Recognition of an XRE-family regulator by a helical minibinder

A surface that mixes charged and oily groups is awkward to bind. Covering the oily ones releases water and favors association, but covering a charge is costly unless a partner replaces the water it loses. The target here, a transcriptional regulator of the XRE family from Bacilli, presents such a surface: arginines and glutamates lie among leucine, methionine and aromatic side chains, across helices and adjoining loops. The binder is a 73-residue miniprotein.

Target sequence: MTKNMNLREFVAKQIRHLRLKNGMTQEYLAEKADLGFNYIYRLENKQLNVKIETIEKIMQALEVDVNTFFNIENQNKGKEFVQLIEDIENLSKEKREPTIKALRILLKQIK

Starting binder: ESRMRRIMRAMLQHPPDEDNPELERLRAEFLAEMARIRAASGGGSSSSSAEELRAAYEAMERDRAEIRRLRSQ

All structures and effects here come from comparing computed models of the complex, and none is measured.

At the start, the binder's first helix lies against target E27, E31 and F37, and the following loop meets target M24, T25 and Y28. Its third helix runs from target F37 and N38 to target R19, L20 and G23.

Mutant 1. The changes are E52Q and R71I, both in the binder's third helix. E52 makes a hydrogen bond to target N38 through backbone, and R71 grazes target K21, N22 and G23. The predicted interaction loses strength against the starting design. No reliable binding arrangement emerges, so new contacts cannot be read. Glutamine retains the backbone groups, which leaves the loss of either charge as a possible cause.

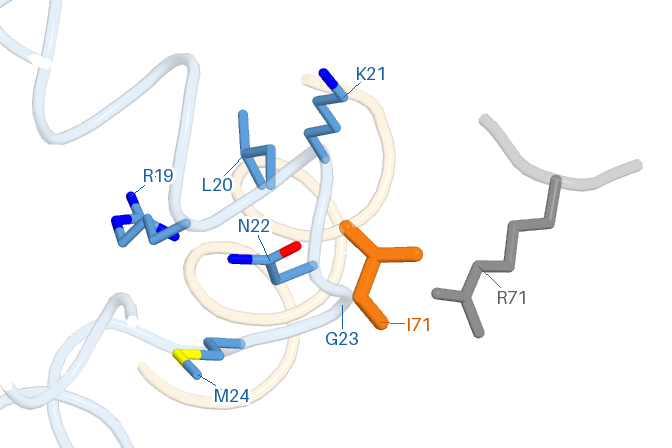
R71I near target R19 through M24, overlaid on the earlier pose, with the old side chain gray, the new one orange and target residues blue. The close-ups each come from a single predicted structure, whose polar contacts are dashed; the description keeps to bonds found in a majority of the models.

Mutant 2. L53I alters a leucine resting on target F37, while R71L replaces the arginine skirting target K21 to G23. The computed result is weaker binding, with the binder's placement uncertain. Isoleucine branches closer to the backbone and may fit the ring less well, or the polar rim may prefer arginine to a hydrocarbon.

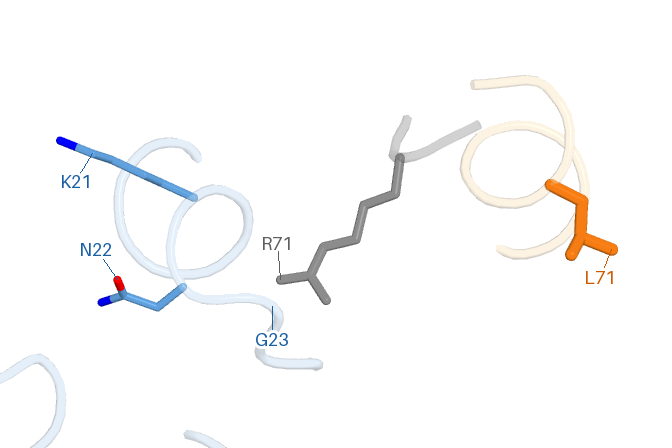
R71L beside target K21, N22 and G23, overlaid on the earlier pose.

Mutant 3. M8F changes a first-helix methionine lying against target F37, and H14W enlarges a loop residue that brushes target Y28. As I read the models, the pair is a gain for binding, and both changes are carried forward. F8 lies against target E27, while W14 still only brushes Y28. Binder D17 gains contact with target G23, and binder A56 loses E27. A rigid ring may cover the glutamate's methylene groups better than a flexible methionine, although the tryptophan could also contribute.

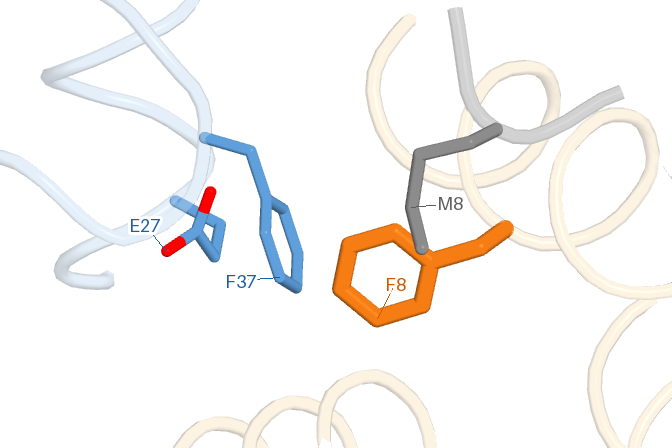
M8F with target E27 and F37.

Mutant 4. P16S replaces a loop proline nestled against target M24, T25 and Y28. D63Y replaces a third-helix aspartate that forms a salt bridge with target R19, touches T25 and accepts a hydrogen bond from the backbone of Q26. Carrying both, the binder is predicted to be greatly impaired relative to the best design so far. It finds no dependable position. Tyrosine cannot supply the salt bridge, and serine probably loosens the loop.

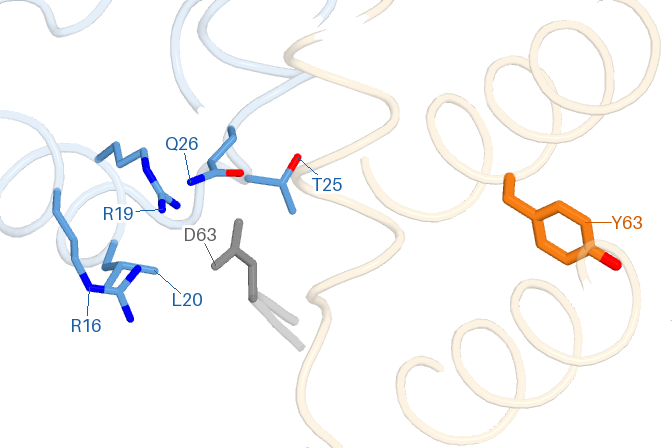
D63Y among target R16, R19, L20, T25 and Q26, overlaid on the earlier pose.

Mutant 5. P16S again removes the proline from target M24, T25 and Y28, now alongside R38I, at a second-helix position with no persistent target contact. With these in the sequence, affinity is expected to be much lower. The complex is unresolved even with binder D63 present. This points toward the proline, whose ring both restrains the backbone and offers a nonpolar face, though R38I might disturb the binder's fold.

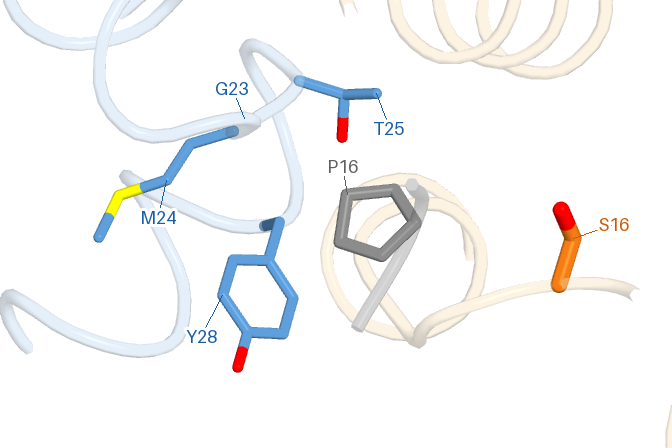
P16S near target G23, M24, T25 and Y28, overlaid on the earlier pose.

Mutant 6. P16K puts lysine at the same loop contact, and D63E lengthens the acid paired with target R19. The modelled interaction loses a great deal of strength against the best design so far, and its geometry is uncertain. Glutamate keeps the charge but may overshoot the spot where aspartate reaches both arginine and backbone. The missing proline could equally account for the result.

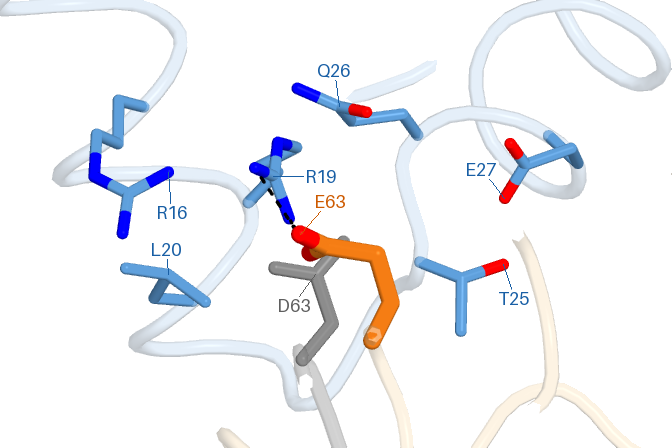
D63E with target R16, R19, L20, T25, Q26 and E27.

Mutant 7. A59D adds a charge where the third helix just reaches target Q26, and I67A trims a side chain covering target L20, G23 and M24. Computed binding is much weaker, with no trustworthy docking. Alanine probably leaves that nonpolar patch uncovered, and the new aspartate may be unwelcome so near target E27.

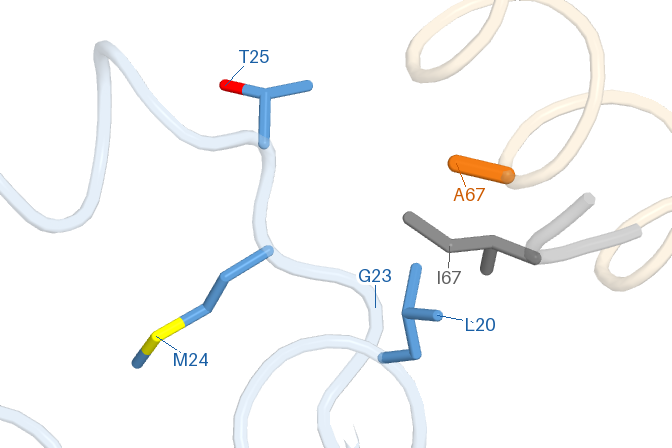
I67A with target L20, G23, M24 and T25.

Mutant 8. D17N neutralizes a loop residue touching target G23, and R71Q neutralizes one at the fringe of target N22 and G23. My reading is a predicted loss for binding. N17 and Q71 each only skim G23, and binder E66 loses its contact with target L20. The original charges may help seat this end of the binder, although neither forms a salt bridge with the target.

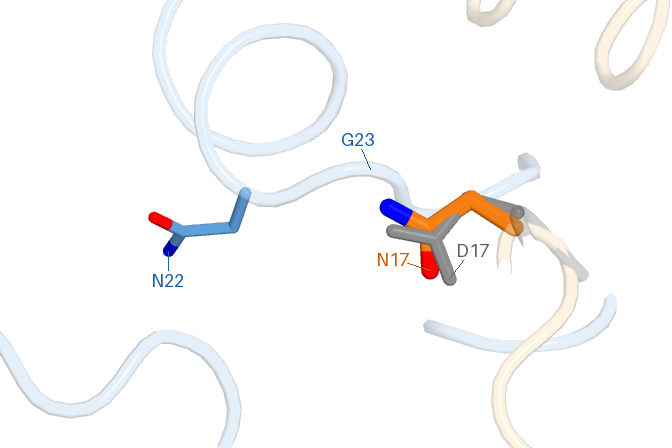
D17N beside target N22 and G23.

Mutant 9. R5S and R9K change first-helix arginines that, in the best design so far, lightly touch target F37 and E31 respectively. With this pair, modelled binding is impaired, and no clear arrangement is found. Such faint contacts explain little. Serine may weaken the helix, or lysine may pair less readily with the glutamate.

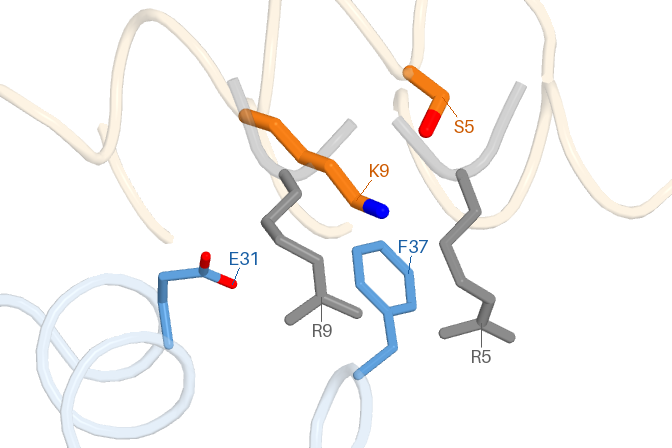
R9K and R5S with target E31 and F37.

Mutant 10. I67W places a large ring where isoleucine meets target L20, G23 and M24, and R71L alters the marginal contact with target N22 and G23. Once both are present, predicted affinity falls sharply. The binder cannot be placed with any certainty. Tryptophan may be too bulky for the patch, but R71L has already appeared in a weaker mutant and may share the responsibility.

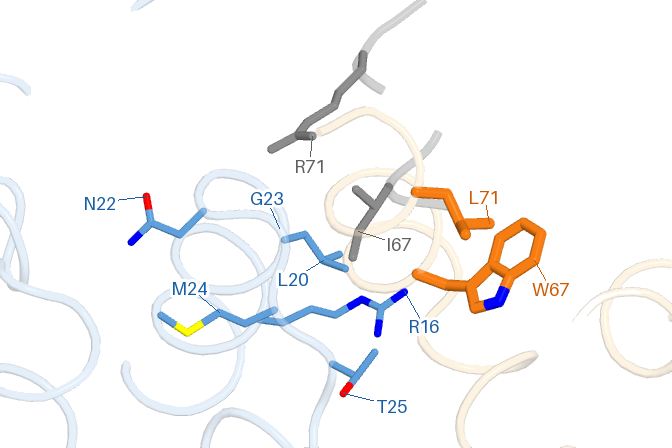
I67W and R71L near target R16, L20 and N22 through T25, overlaid on the earlier pose.

Mutant 11. L12T shortens a first-helix leucine lying across target E27 and E31, and I67L rearranges the branching over target L20, G23 and M24. The computed interaction loses much of its strength against the best design so far, leaving no settled geometry. Threonine offers less hydrocarbon to cover the glutamate stems. Leucine preserves the volume at binder position 67, so any harm there would presumably come from shape.

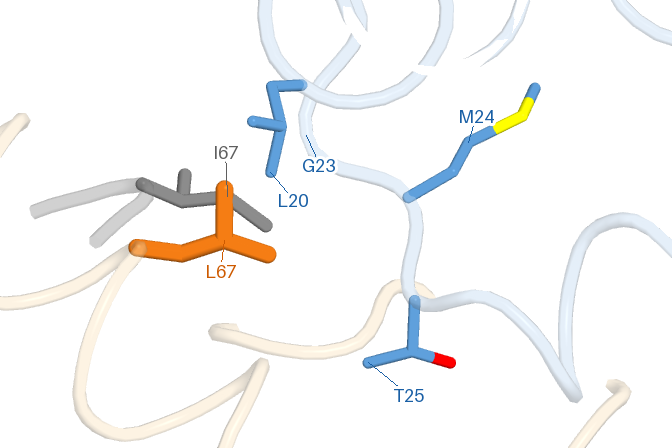
I67L with target L20, G23, M24 and T25.

Mutant 12. L12G removes the side chain touching target E27 and E31, while A59L enlarges the one grazing target Q26. The calculation gives far weaker binding and no credible placement. Glycine is likely to leave a gap and destabilize the helix, and leucine at binder position 59 may crowd the interface.

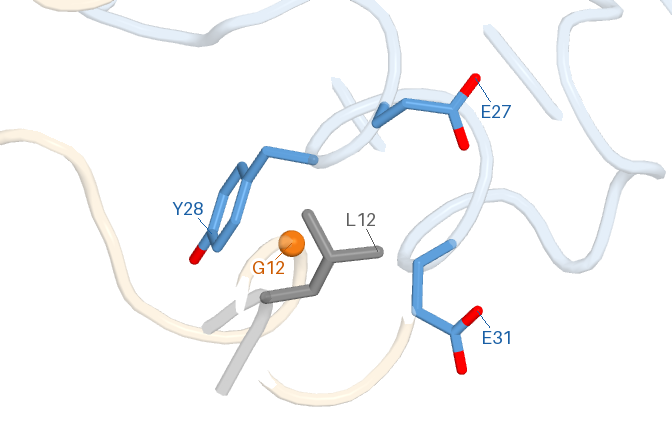
L12G with target E27, Y28 and E31.

Mutant 13. F8M restores methionine in place of the ring against target E27, and L53I again alters the contact with target F37. To my eye, the prediction is a large loss for binding. The complex has no well-defined structure. The result fits a useful role for binder F8, but L53I also features in mutant 2, so either change may matter.

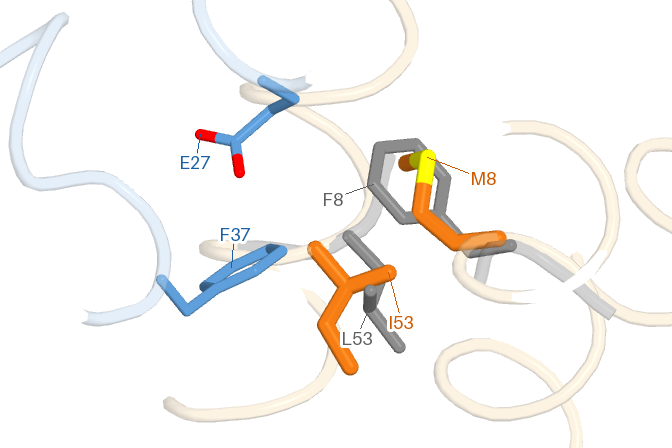
F8M and L53I with target E27 and F37.

Mutant 14. D63Y replaces the acid that engages target R19, T25 and Q26, and I67T puts a hydroxyl where isoleucine covers target L20, G23 and M24. So equipped, the binder is predicted to be severely impaired relative to the best design so far. Its position is again unresolved. A charge pair and a nonpolar contact on neighboring helical turns are probably compromised together.

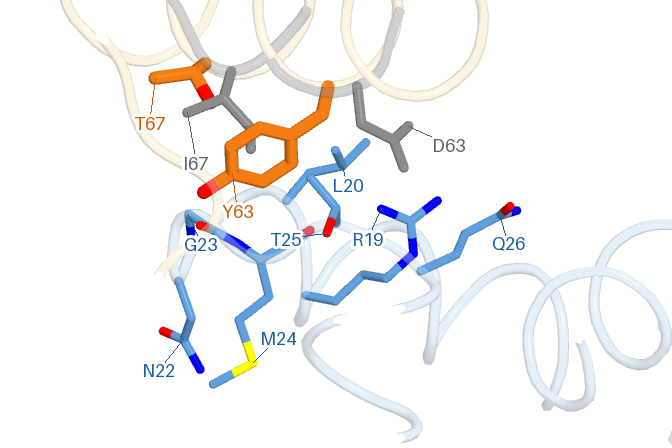
D63Y and I67T near target R19, L20 and N22 through Q26, overlaid on the earlier pose.

Mutant 15. L12I moves the branch point of the side chain over target E27 and E31, and Q13P changes the next residue, which only grazes E31. Once these are in the sequence, expected affinity is higher, and both are carried forward. I12 touches target E27 and Y28, and P13 brushes Y28. Binder P16 loses target M24 and Y28, and binder D17 loses target G23. Trading a glutamate for an aromatic neighbor may suit the hydrocarbon at position 12, while proline may fix the exit from the helix.

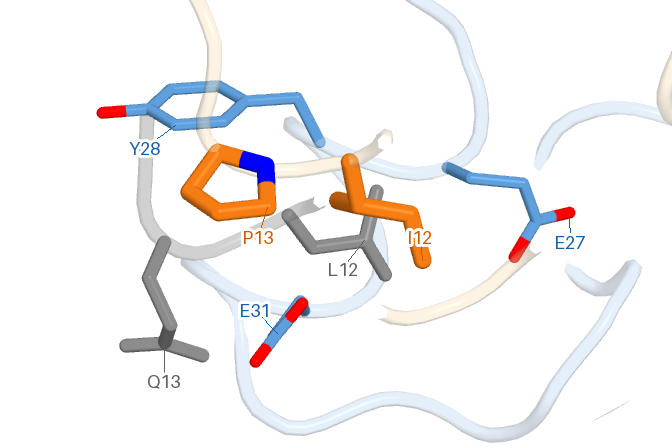
L12I and Q13P with target E27, Y28 and E31.

Mutant 16. W14F shrinks a loop ring, and A55R adds a charge to the third helix, at positions that now have no lasting target contact. The predicted interaction gains strength over the best design so far, and both changes are kept. Neither new side chain touches the target steadily, so contacts do not explain the gain. An effect on the binder's conformation or overall charge is possible.

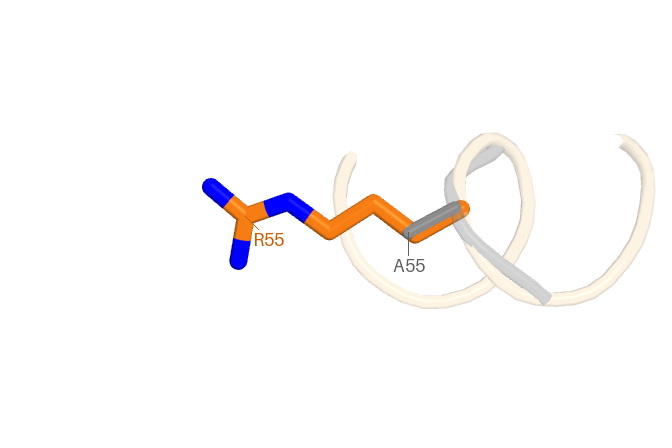
A55R, with no target residue close enough to be drawn.

Mutant 17. F8L replaces the ring, which now spans target E27 and F37, and P13V replaces the proline at the edge of target Y28. Computed binding is much weaker. L8 keeps F37 but loses E27, and V13 makes no steady contact. Binder M60 gains target T25, while binder D63 loses target L20. Leucine seems unable to cover what phenylalanine does, and valine may also relax the loop.

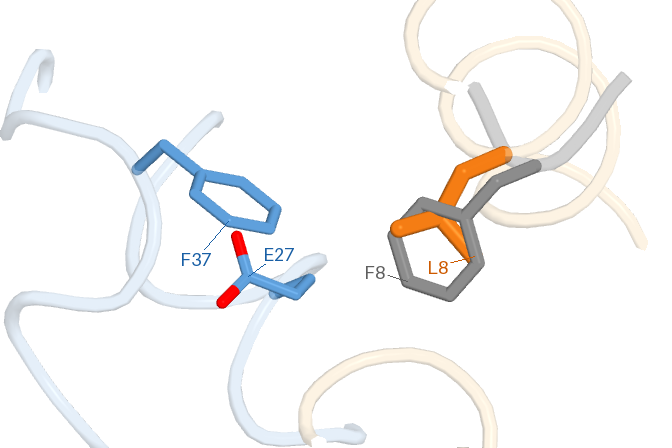
F8L with target E27 and F37.

The best design overall is mutant 16, which differs from the start by M8F, L12I, Q13P, H14F and A55R. Its predicted binding is far stronger than that of the starting design, and its interface is modelled with confidence.

Final binder: ESRMRRIFRAMIPFPPDEDNPELERLRAEFLAEMARIRAASGGGSSSSSAEELRRAYEAMERDRAEIRRLRSQ

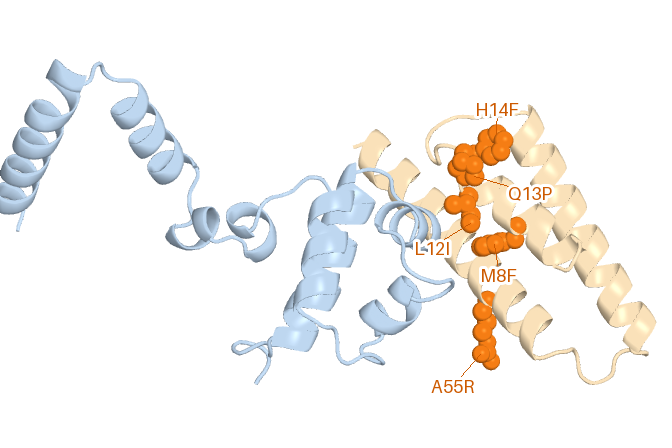
The whole final complex, with the target pale blue, the binder pale orange and side chains that differ from the start shown as orange spheres.

Because the changes come in pairs, preferences at single positions remain inferences. The predictions favor a short acid at binder position 63, where aspartate finally bridges target R16 and R19, touches L20 and T25, and bonds to the Q26 backbone. Beside it they favor isoleucine at 67 over target L20, G23 and M24, with binder E66 also against L20. On the other side, they favor phenylalanine at 8 across target E27 and F37, isoleucine at 12 against target E27 and Y28, and binder L53 and A56 on target F37. The binder's loop fares best with prolines at 13 and 16, the latter resting on target G23.

The predictions argue against lengthening or neutralizing binder D63, altering the size or branching of I67, replacing P16, or putting a small residue at 12 or a nonaromatic one at 8. Every mutant lacking binder R71 also fares worse, so even a faint contact at the rim calls for caution.